Replacements in a minibinder against an Amycolatopsis DUF3558 protein

The target is a DUF3558 domain-containing protein from Amycolatopsis.

Target sequence: MLAPKVSQPLTNTAPYVTDPCSALPISEIEKVGGKVKGTSIAESIVGKSCQWTFDGSTGNVSGGFYAGNKRGLNSLYLENQAGRLSTFQPHAPVEGYPAVVYSAGDEGAGSCALAVGVRDDLTYTVNTQLRTGNPALADPCKMAEQIAAAEITRLKAAS

Starting binder sequence: QSRRRRDDDDDFLDFLFFIITFLNQFKFALLIFLDQIQEREDDDDDDDDTIDIRIIRMSFRFIIRIMSLVTRFLKDFLRRR

Computed backbone of the complex, before any changes:
Amino acid sequence: MLAPKVSQPLTNTAPYVTDPCSALPISEIEKVGGKVKGTSIAESIVGKSCQWTFDGSTGNVSGGFYAGNKRGLNSLYLENQAGRLSTFQPHAPVEGYPAVVYSAGDEGAGSCALAVGVRDDLTYTVNTQLRTGNPALADPCKMAEQIAAAEITRLKAAS
Amino acid sequence: QSRRRRDDDDDFLDFLFFIITFLNQFKFALLIFLDQIQEREDDDDDDDDTIDIRIIRMSFRFIIRIMSLVTRFLKDFLRRR
């Protein structure tokens, strides 16, 4: 295992694995990205994410627990070791949890993918896709960090 | 009215952002699946399954590259808007 171990795994993540838009109220997203026009569920084999679409077509941000990825954060360390990532940047802990900024291609300005290891077998992963007009455009990874921190804070409080 | 045209344009731009987000998430899903395939190869060397797995890996790498090129094109279009 190349990734840092998660010493205090989050418990009680299961409701938000299946219902990711309930993980954070829209007000928490609006604090960092401006008015939210709508929400939707994005689903893949790695898990379900909530996608918050910003008013004025300034982009979106998504967040979800990647329960289909049982290697958690270690999958990114393994992909980096194999040379399959374009970006791999270990990030300062988010609410005490190890994190990585990554990409599999050149996404350009306004993009950030931040994976936070909340268990050895689970990440909370945030993706931004922003353009001109969004208040977070200058630092999309800060938006991702703030959203992940808000989710982890809520789970700690509800435990 | 001009507000209705703006709403139609906004829906189109939001759809392009949705596609970009989907492609990036799907690229990650493909990478994870490639990792599972590589584990199987370590256990089973030099048979017909190995050849099929190599074709699948090359196909996924090509798909990931195409998705990255589409993403770059869409982001360039959105920047010019």

All structures and outcomes described here are computed predictions, judged at the binding interface, and none has been measured.

The first mutant of the binder is D10N/F17Y/N24Y/L34F. On helix 1, D10 hydrogen-bonds to target S57, F17 lies against target T58, G59 and Q129 to R131, N24 meets target E107, and L34 grazes target R84. Predicted affinity declines from that of the starting sequence, which remains the parent. N10 keeps only a backbone hydrogen bond, and Y17 loses packing against target T58, G59 and L130. These losses may outweigh the closer contact of F34 with target R84.

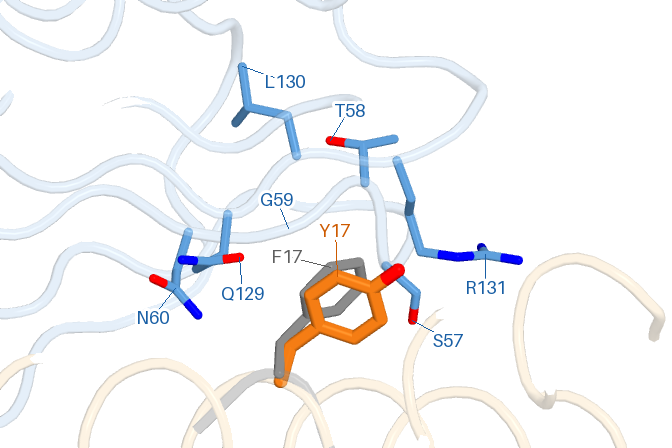
F17Y near target G59, Q129 and R131, with the old side chain gray, the new one orange and target residues blue. The close-ups each come from a single predicted structure, whose polar contacts are dashed; some don't hold up in repeat predictions, and the text doesn't count them.

In L31V/E39K/R72K/R81G, the original L31 rests on target E79 and R84, and E39 forms a salt bridge with target R71, while R72 and R81 are peripheral. This mutant is predicted to be far less able to bind. The shorter V31 no longer reaches target R84, and K39 puts a positive charge beside target R71. Both could contribute, although neither is tested alone.

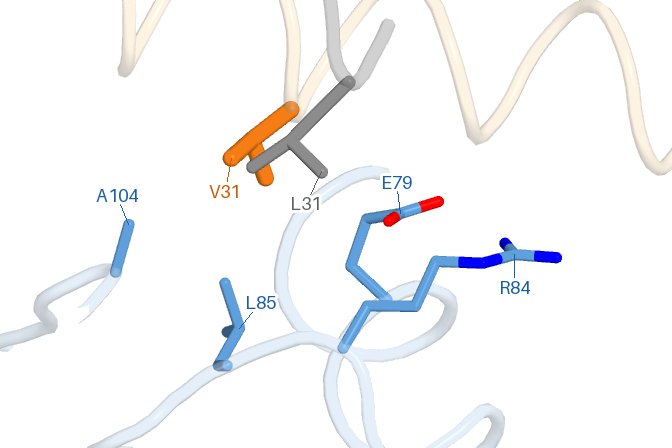
L31V beside target E79 and R84.

F28Y/Q38D alters F28, which sits among target V46, Y66, L76 and Y102, and Q38, which has no lasting contact. Relative to the parent sequence, it is predicted to bind worse. Y28 keeps the packing and adds hydrogen bonds to target N69 and S75, and D38 pairs with target R84. Binder K27 loses its salt bridge to target E107, but the contacts do not readily explain the decline.

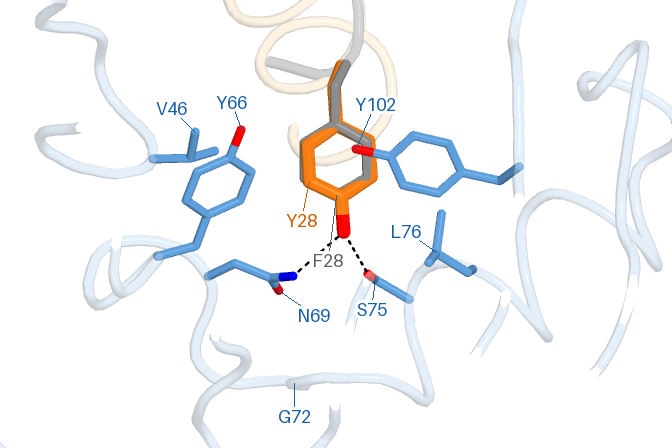
F28Y among target V46, Y66, N69, S75, L76 and Y102.

L31E/Q38V/E39L/R81Y replaces the leucine on target E79 and R84 and the glutamate paired with target R71, along with the largely unengaged Q38 and R81. The prediction amounts to a setback. E31 gains a salt bridge to target R84 but sits near the like charge of target E79, and L39 loses touch with the target. Repulsion and the missing ion pair may cancel the gain.

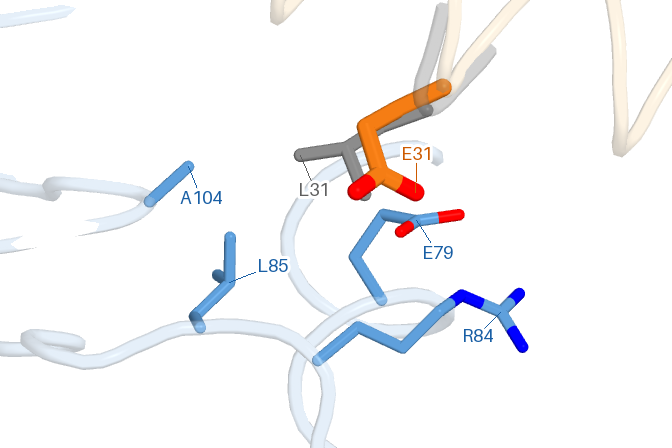
L31E near target E79 and R84.

L13Y/K75Q changes L13, which leans on target S57, and K75 of helix 2, which hydrogen-bonds to target S111 and Q129 and the backbone of target E107 and A109. The modelled grip on the target loosens. Y13 extends to target R131, while Q75 gives up the backbone bonds. Binder D11, F17 and Q25 also lose polar contacts, so the cost cannot be placed on position 75 alone.

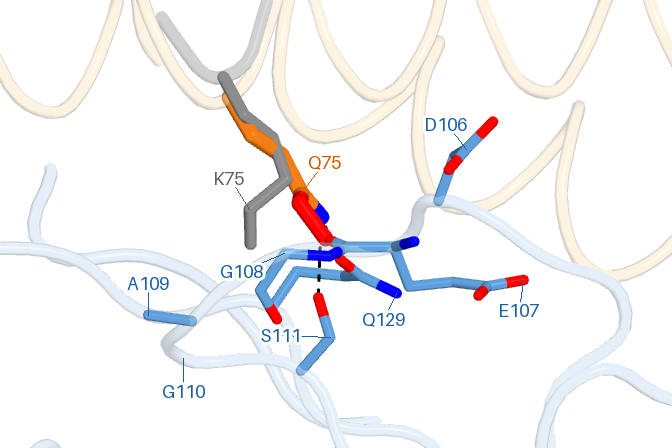
K75Q beside target E107 to S111 and Q129.

F17W/F28H replaces the phenylalanines lying against target G59 and R131 and among target V46, Y66, L76 and Y102. Computed affinity falls below that of the parent sequence. W17 bonds to the backbone of target Q129 but no longer to N60. H28 hydrogen-bonds to target E107 and N127 and leaves V46, Y66 and L76. A smaller, polar ring may suit this hydrophobic patch poorly.

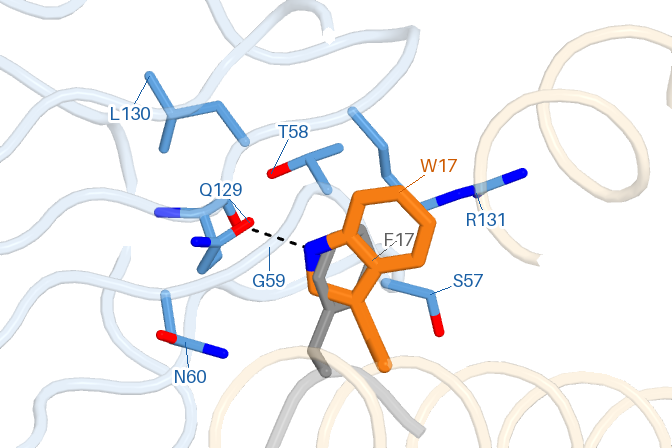
F17W near target N60 and Q129 to R131.

In A29L/D35S, the original A29 touches target I45, and D35 pairs with target R84 close to target E79. These replacements are expected to leave the binder less able to bind. L29 adds packing on target V46, but S35 only brushes its neighbors. Loss of the salt bridge is a plausible cause, together with hydrogen bonds lost at binder F17 and Q25.

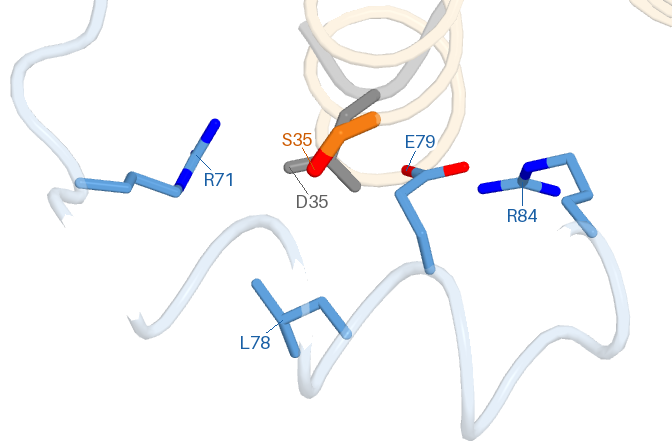
D35S near target R71, E79 and R84.

F17Y/I20L/K27P/L31I involves F17 on target G59 and R131, I20 on target Q129, K27 paired with target E107, and L31 on target E79 and R84. It is predicted to bind worse than the parent sequence. The pose shifts, P27 lies against target E79, L85 and A104, and binder D10, D11 and T21 lose polar contacts. Proline cannot form the salt bridge or donate a helical hydrogen bond, which may account for the movement.

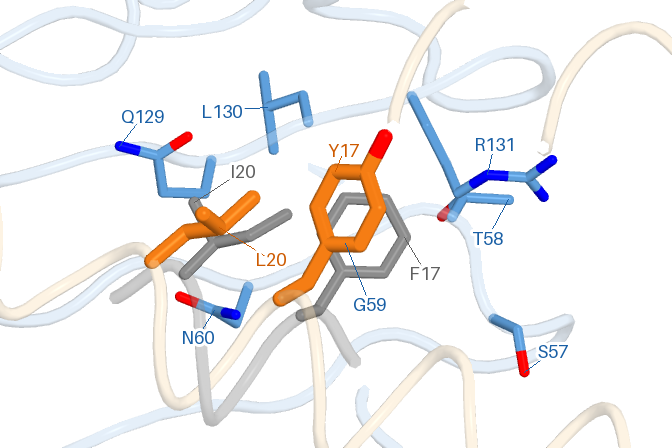
F17Y and I20L near target N60, Q129 and R131.

F17V/K75D replaces the ring on target G59 and R131 and the lysine bonded to the target loop at E107 to A109. In summary, the predicted change is about neutral, and the parent sequence is kept. V17 makes only glancing contacts and D75 merely packs against target G108, while binder N24 gains hydrogen bonds to target E107 and Q129. Those bonds may compensate, and neither original side chain appears indispensable.

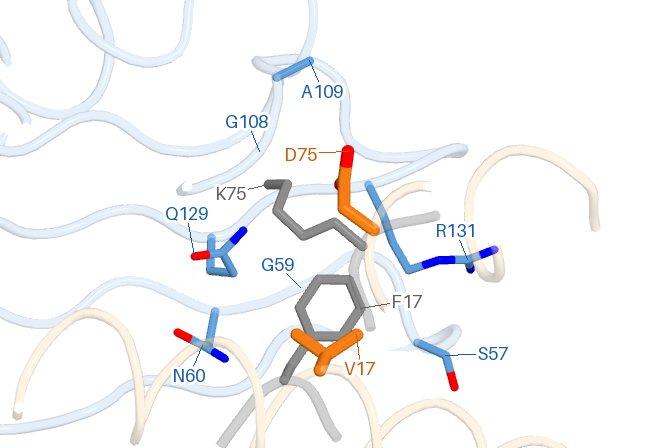
F17V and K75D near target G59, G108, Q129 and R131.

F18Q/L31Q alters F18, which skims target Q51 and N60, and L31, on target E79 and R84. The computed grip neither tightens nor loosens appreciably, so the mutant is not adopted. Q18 stays marginal, while Q31 retains contact with target E79 and bonds to the backbone of target R84. An uncharged side chain long enough to reach both seems acceptable here.

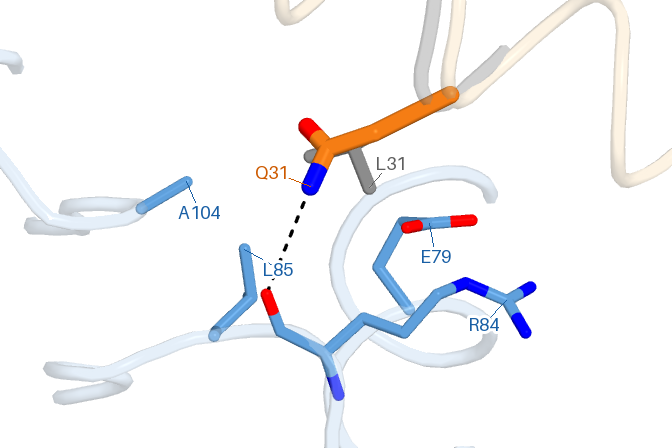
L31Q beside target E79 and R84.

F17L/Q25I replaces the ring spanning target T58, G59 and Q129 to R131 and a glutamine hydrogen-bonded to target S62. Predicted affinity improves, and this mutant becomes the parent sequence. L17 keeps packing on target G59 and R131 and the backbone bond to target N60, while I25 lightly touches several target residues, including V46 and Y66. Binder F18, F33 and L78 gain contacts with target Q51, I45 and R131, respectively. The helices may seat better, but the two replacements share the credit.

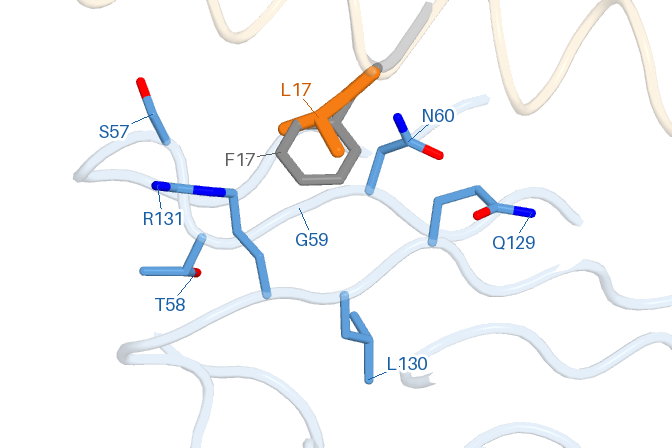
F17L near target G59, N60 and R131.

F18N/N24A/F28Y/K75R changes F18 on target Q51, N24 on target E107, F28 in the patch around target Y66, and K75 at the target's E107 loop. This mutant is expected to be about as able to bind as the parent sequence, which is retained. N18 hydrogen-bonds to target Q51 and N60, Y28 again bonds to target N69 and S75, and A24 makes little contact. R75 and binder K27 each lose a polar link to target E107, perhaps offsetting the gains.

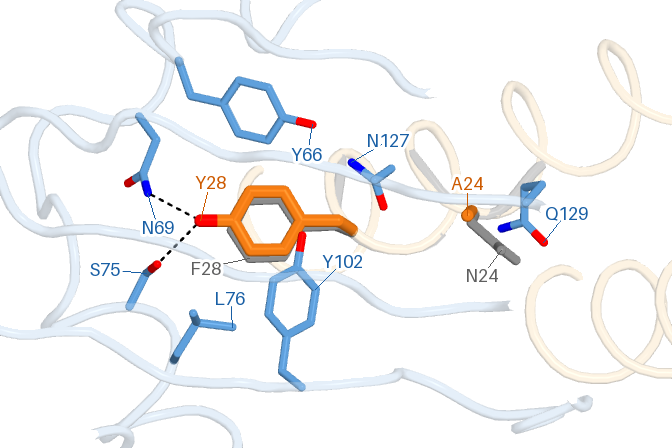
F28Y and N24A near target N69, S75, N127 and Q129.

T21N/N24A/F28Y/I32V repeats the replacements of N24 on target E107 and F28 by target Y66, and also alters T21, bonded to target N60, and I32, on target V46 and N69. It is predicted to bind better than the parent sequence and takes its place. N21 hydrogen-bonds to target N60, S62 and the N127 backbone, and packs against target Q51 and Q129. Y28 bonds to target N69 and S75, and V32 preserves the isoleucine's contacts. The N21 network is an attractive explanation, since N24A/F28Y brings no net gain in the preceding mutant, but no variant isolates it.

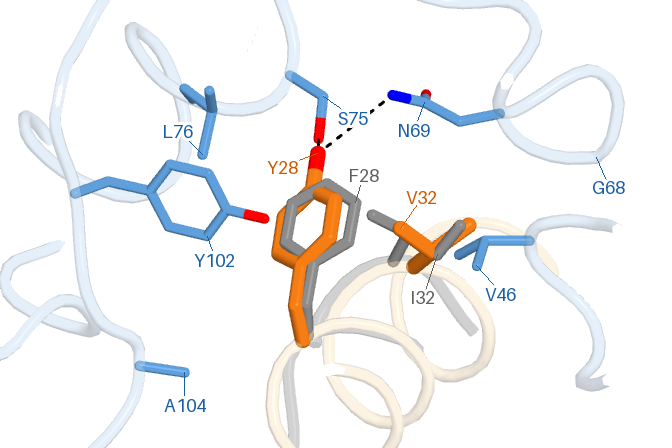
F28Y and I32V near target V46, N69, S75 and Y102.

In D14S/I20E/F33V/R81A, the original D14 pairs with target K37 and contacts target T53 and S57, I20 lies on target Q129, F33 lies on target I45, and R81 grazes target R131. The predicted result is roughly neutral, leaving the parent sequence in place. S14 holds target K37 through a hydrogen bond, and E20 and V33 keep their predecessors' partners. Retaining these partners may explain the tolerance.

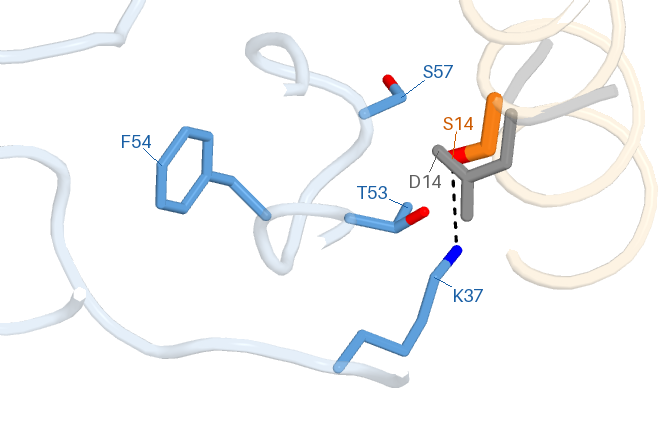
D14S near target K37, T53 and S57.

D10N/L17A/F18T/R57N alters D10, whose backbone bonds to target S57, L17 on target G59 and R131, F18 on target Q51, and binder R57, near the like charge of target R84. The modelled grip is about unchanged, and the parent sequence stands. N10 and A17 keep their backbone bonds, T18 hydrogen-bonds to target Q51, and N57 removes the repulsion. These gains may balance the packing lost at position 17.

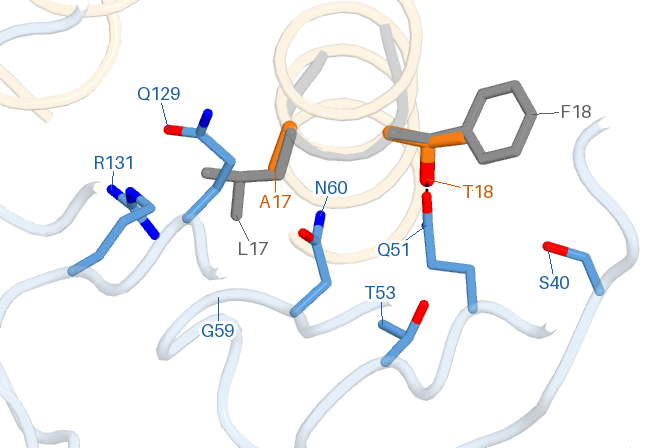
L17A and F18T near target Q51, G59, N60 and R131.

D35V/T71A replaces D35, now paired with both target R71 and R84, and binder T71, which rests on target E107. Computed affinity drops relative to the parent sequence. V35 packs against target R71 and E79 without any salt bridge, and A71 has no stable contact. As with D35S, the result suggests that an acid is useful between these arginines, although each replacement comes with another.

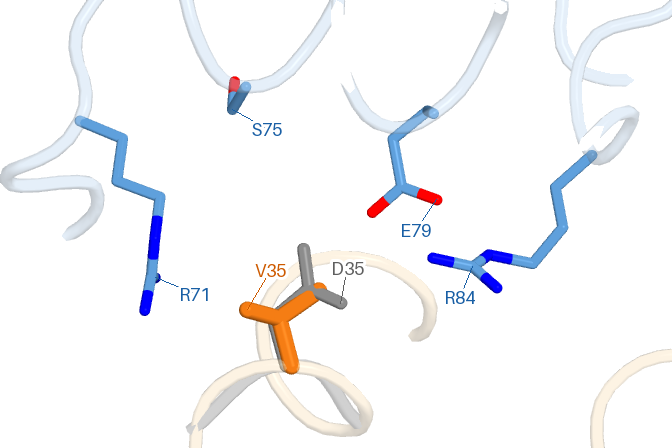
D35V among target R71, E79 and R84.

A24L/L78N changes A24, in light contact with target E107, N127 and Q129, and binder L78, whose backbone bonds to target R131. The mutant is expected to be far less able to bind. L24 packs against target E107, N78 loses the backbone bond, and binder L17, L31 and Q36 each lose a contact. Added bulk at 24 or a polar residue at 78 may disturb how the helices sit.

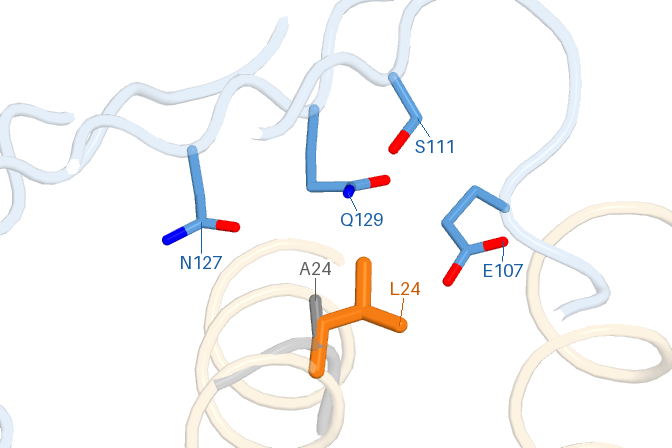
A24L near target E107, N127 and Q129.

L13S/D14H/K27W/R61E alters L13 on target S57, D14 and K27, paired with target K37 and E107, and the unengaged R61. Relative to the parent sequence, it is predicted to bind far worse. No reliable bound arrangement emerges, so new contacts cannot be assigned. Removing both salt bridges together may contribute.

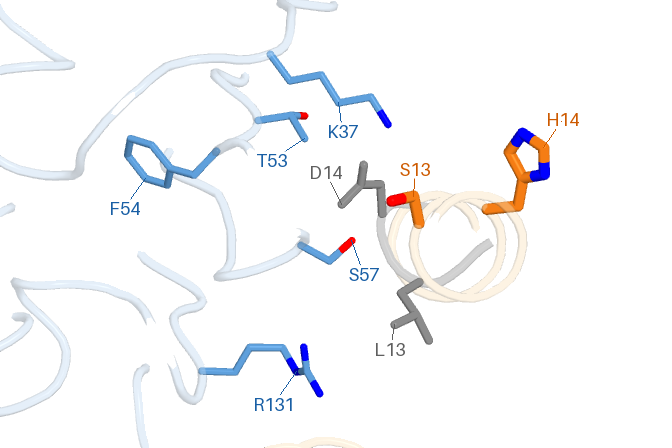
D14H and L13S near target K37, T53 and S57, with the mutant superimposed on the parent's pose.

The best design overall carries F17L/T21N/N24A/Q25I/F28Y/I32V. It is predicted to bind better than the starting sequence, with a confidently modelled interface.

Final binder sequence: QSRRRRDDDDDFLDFLLFIINFLAIFKYALLVFLDQIQEREDDDDDDDDTIDIRIIRMSFRFIIRIMSLVTRFLKDFLRRR

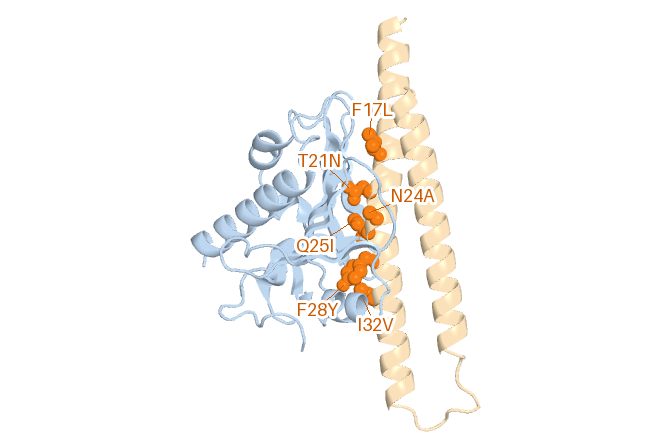
The final complex, with the target pale blue, the binder pale orange and side chains that differ from the start as orange spheres.

The predictions favor an interface carried mainly by binder helix 1. Position 28 suits a phenylalanine or tyrosine ring against target V46, Y66, L76 and Y102, with aliphatic residues nearby at 25 and 32. At 21, asparagine reaching target N60, S62 and N127 belongs to the best combination, as do leucine at 17 and alanine at 24. Position 31 suits an uncharged leucine or glutamine spanning target E79 and R84. Acids at 35 and 39 complement target R71 and R84, lysine at 27 complements target E107, and aspartate or serine at 14 engages target K37. On helix 2, leucine at 78 is best kept beside target R131, while positions 18, 20, 33 and 75 tolerate some variation.

The predictions disfavor mutants with tyrosine or tryptophan at 17, leucine or tyrosine at 24, proline or tryptophan at 27, histidine at 28, or loss of the acid at 35 or 39. Every replacement is assessed alongside others, so these preferences remain inferences about combinations.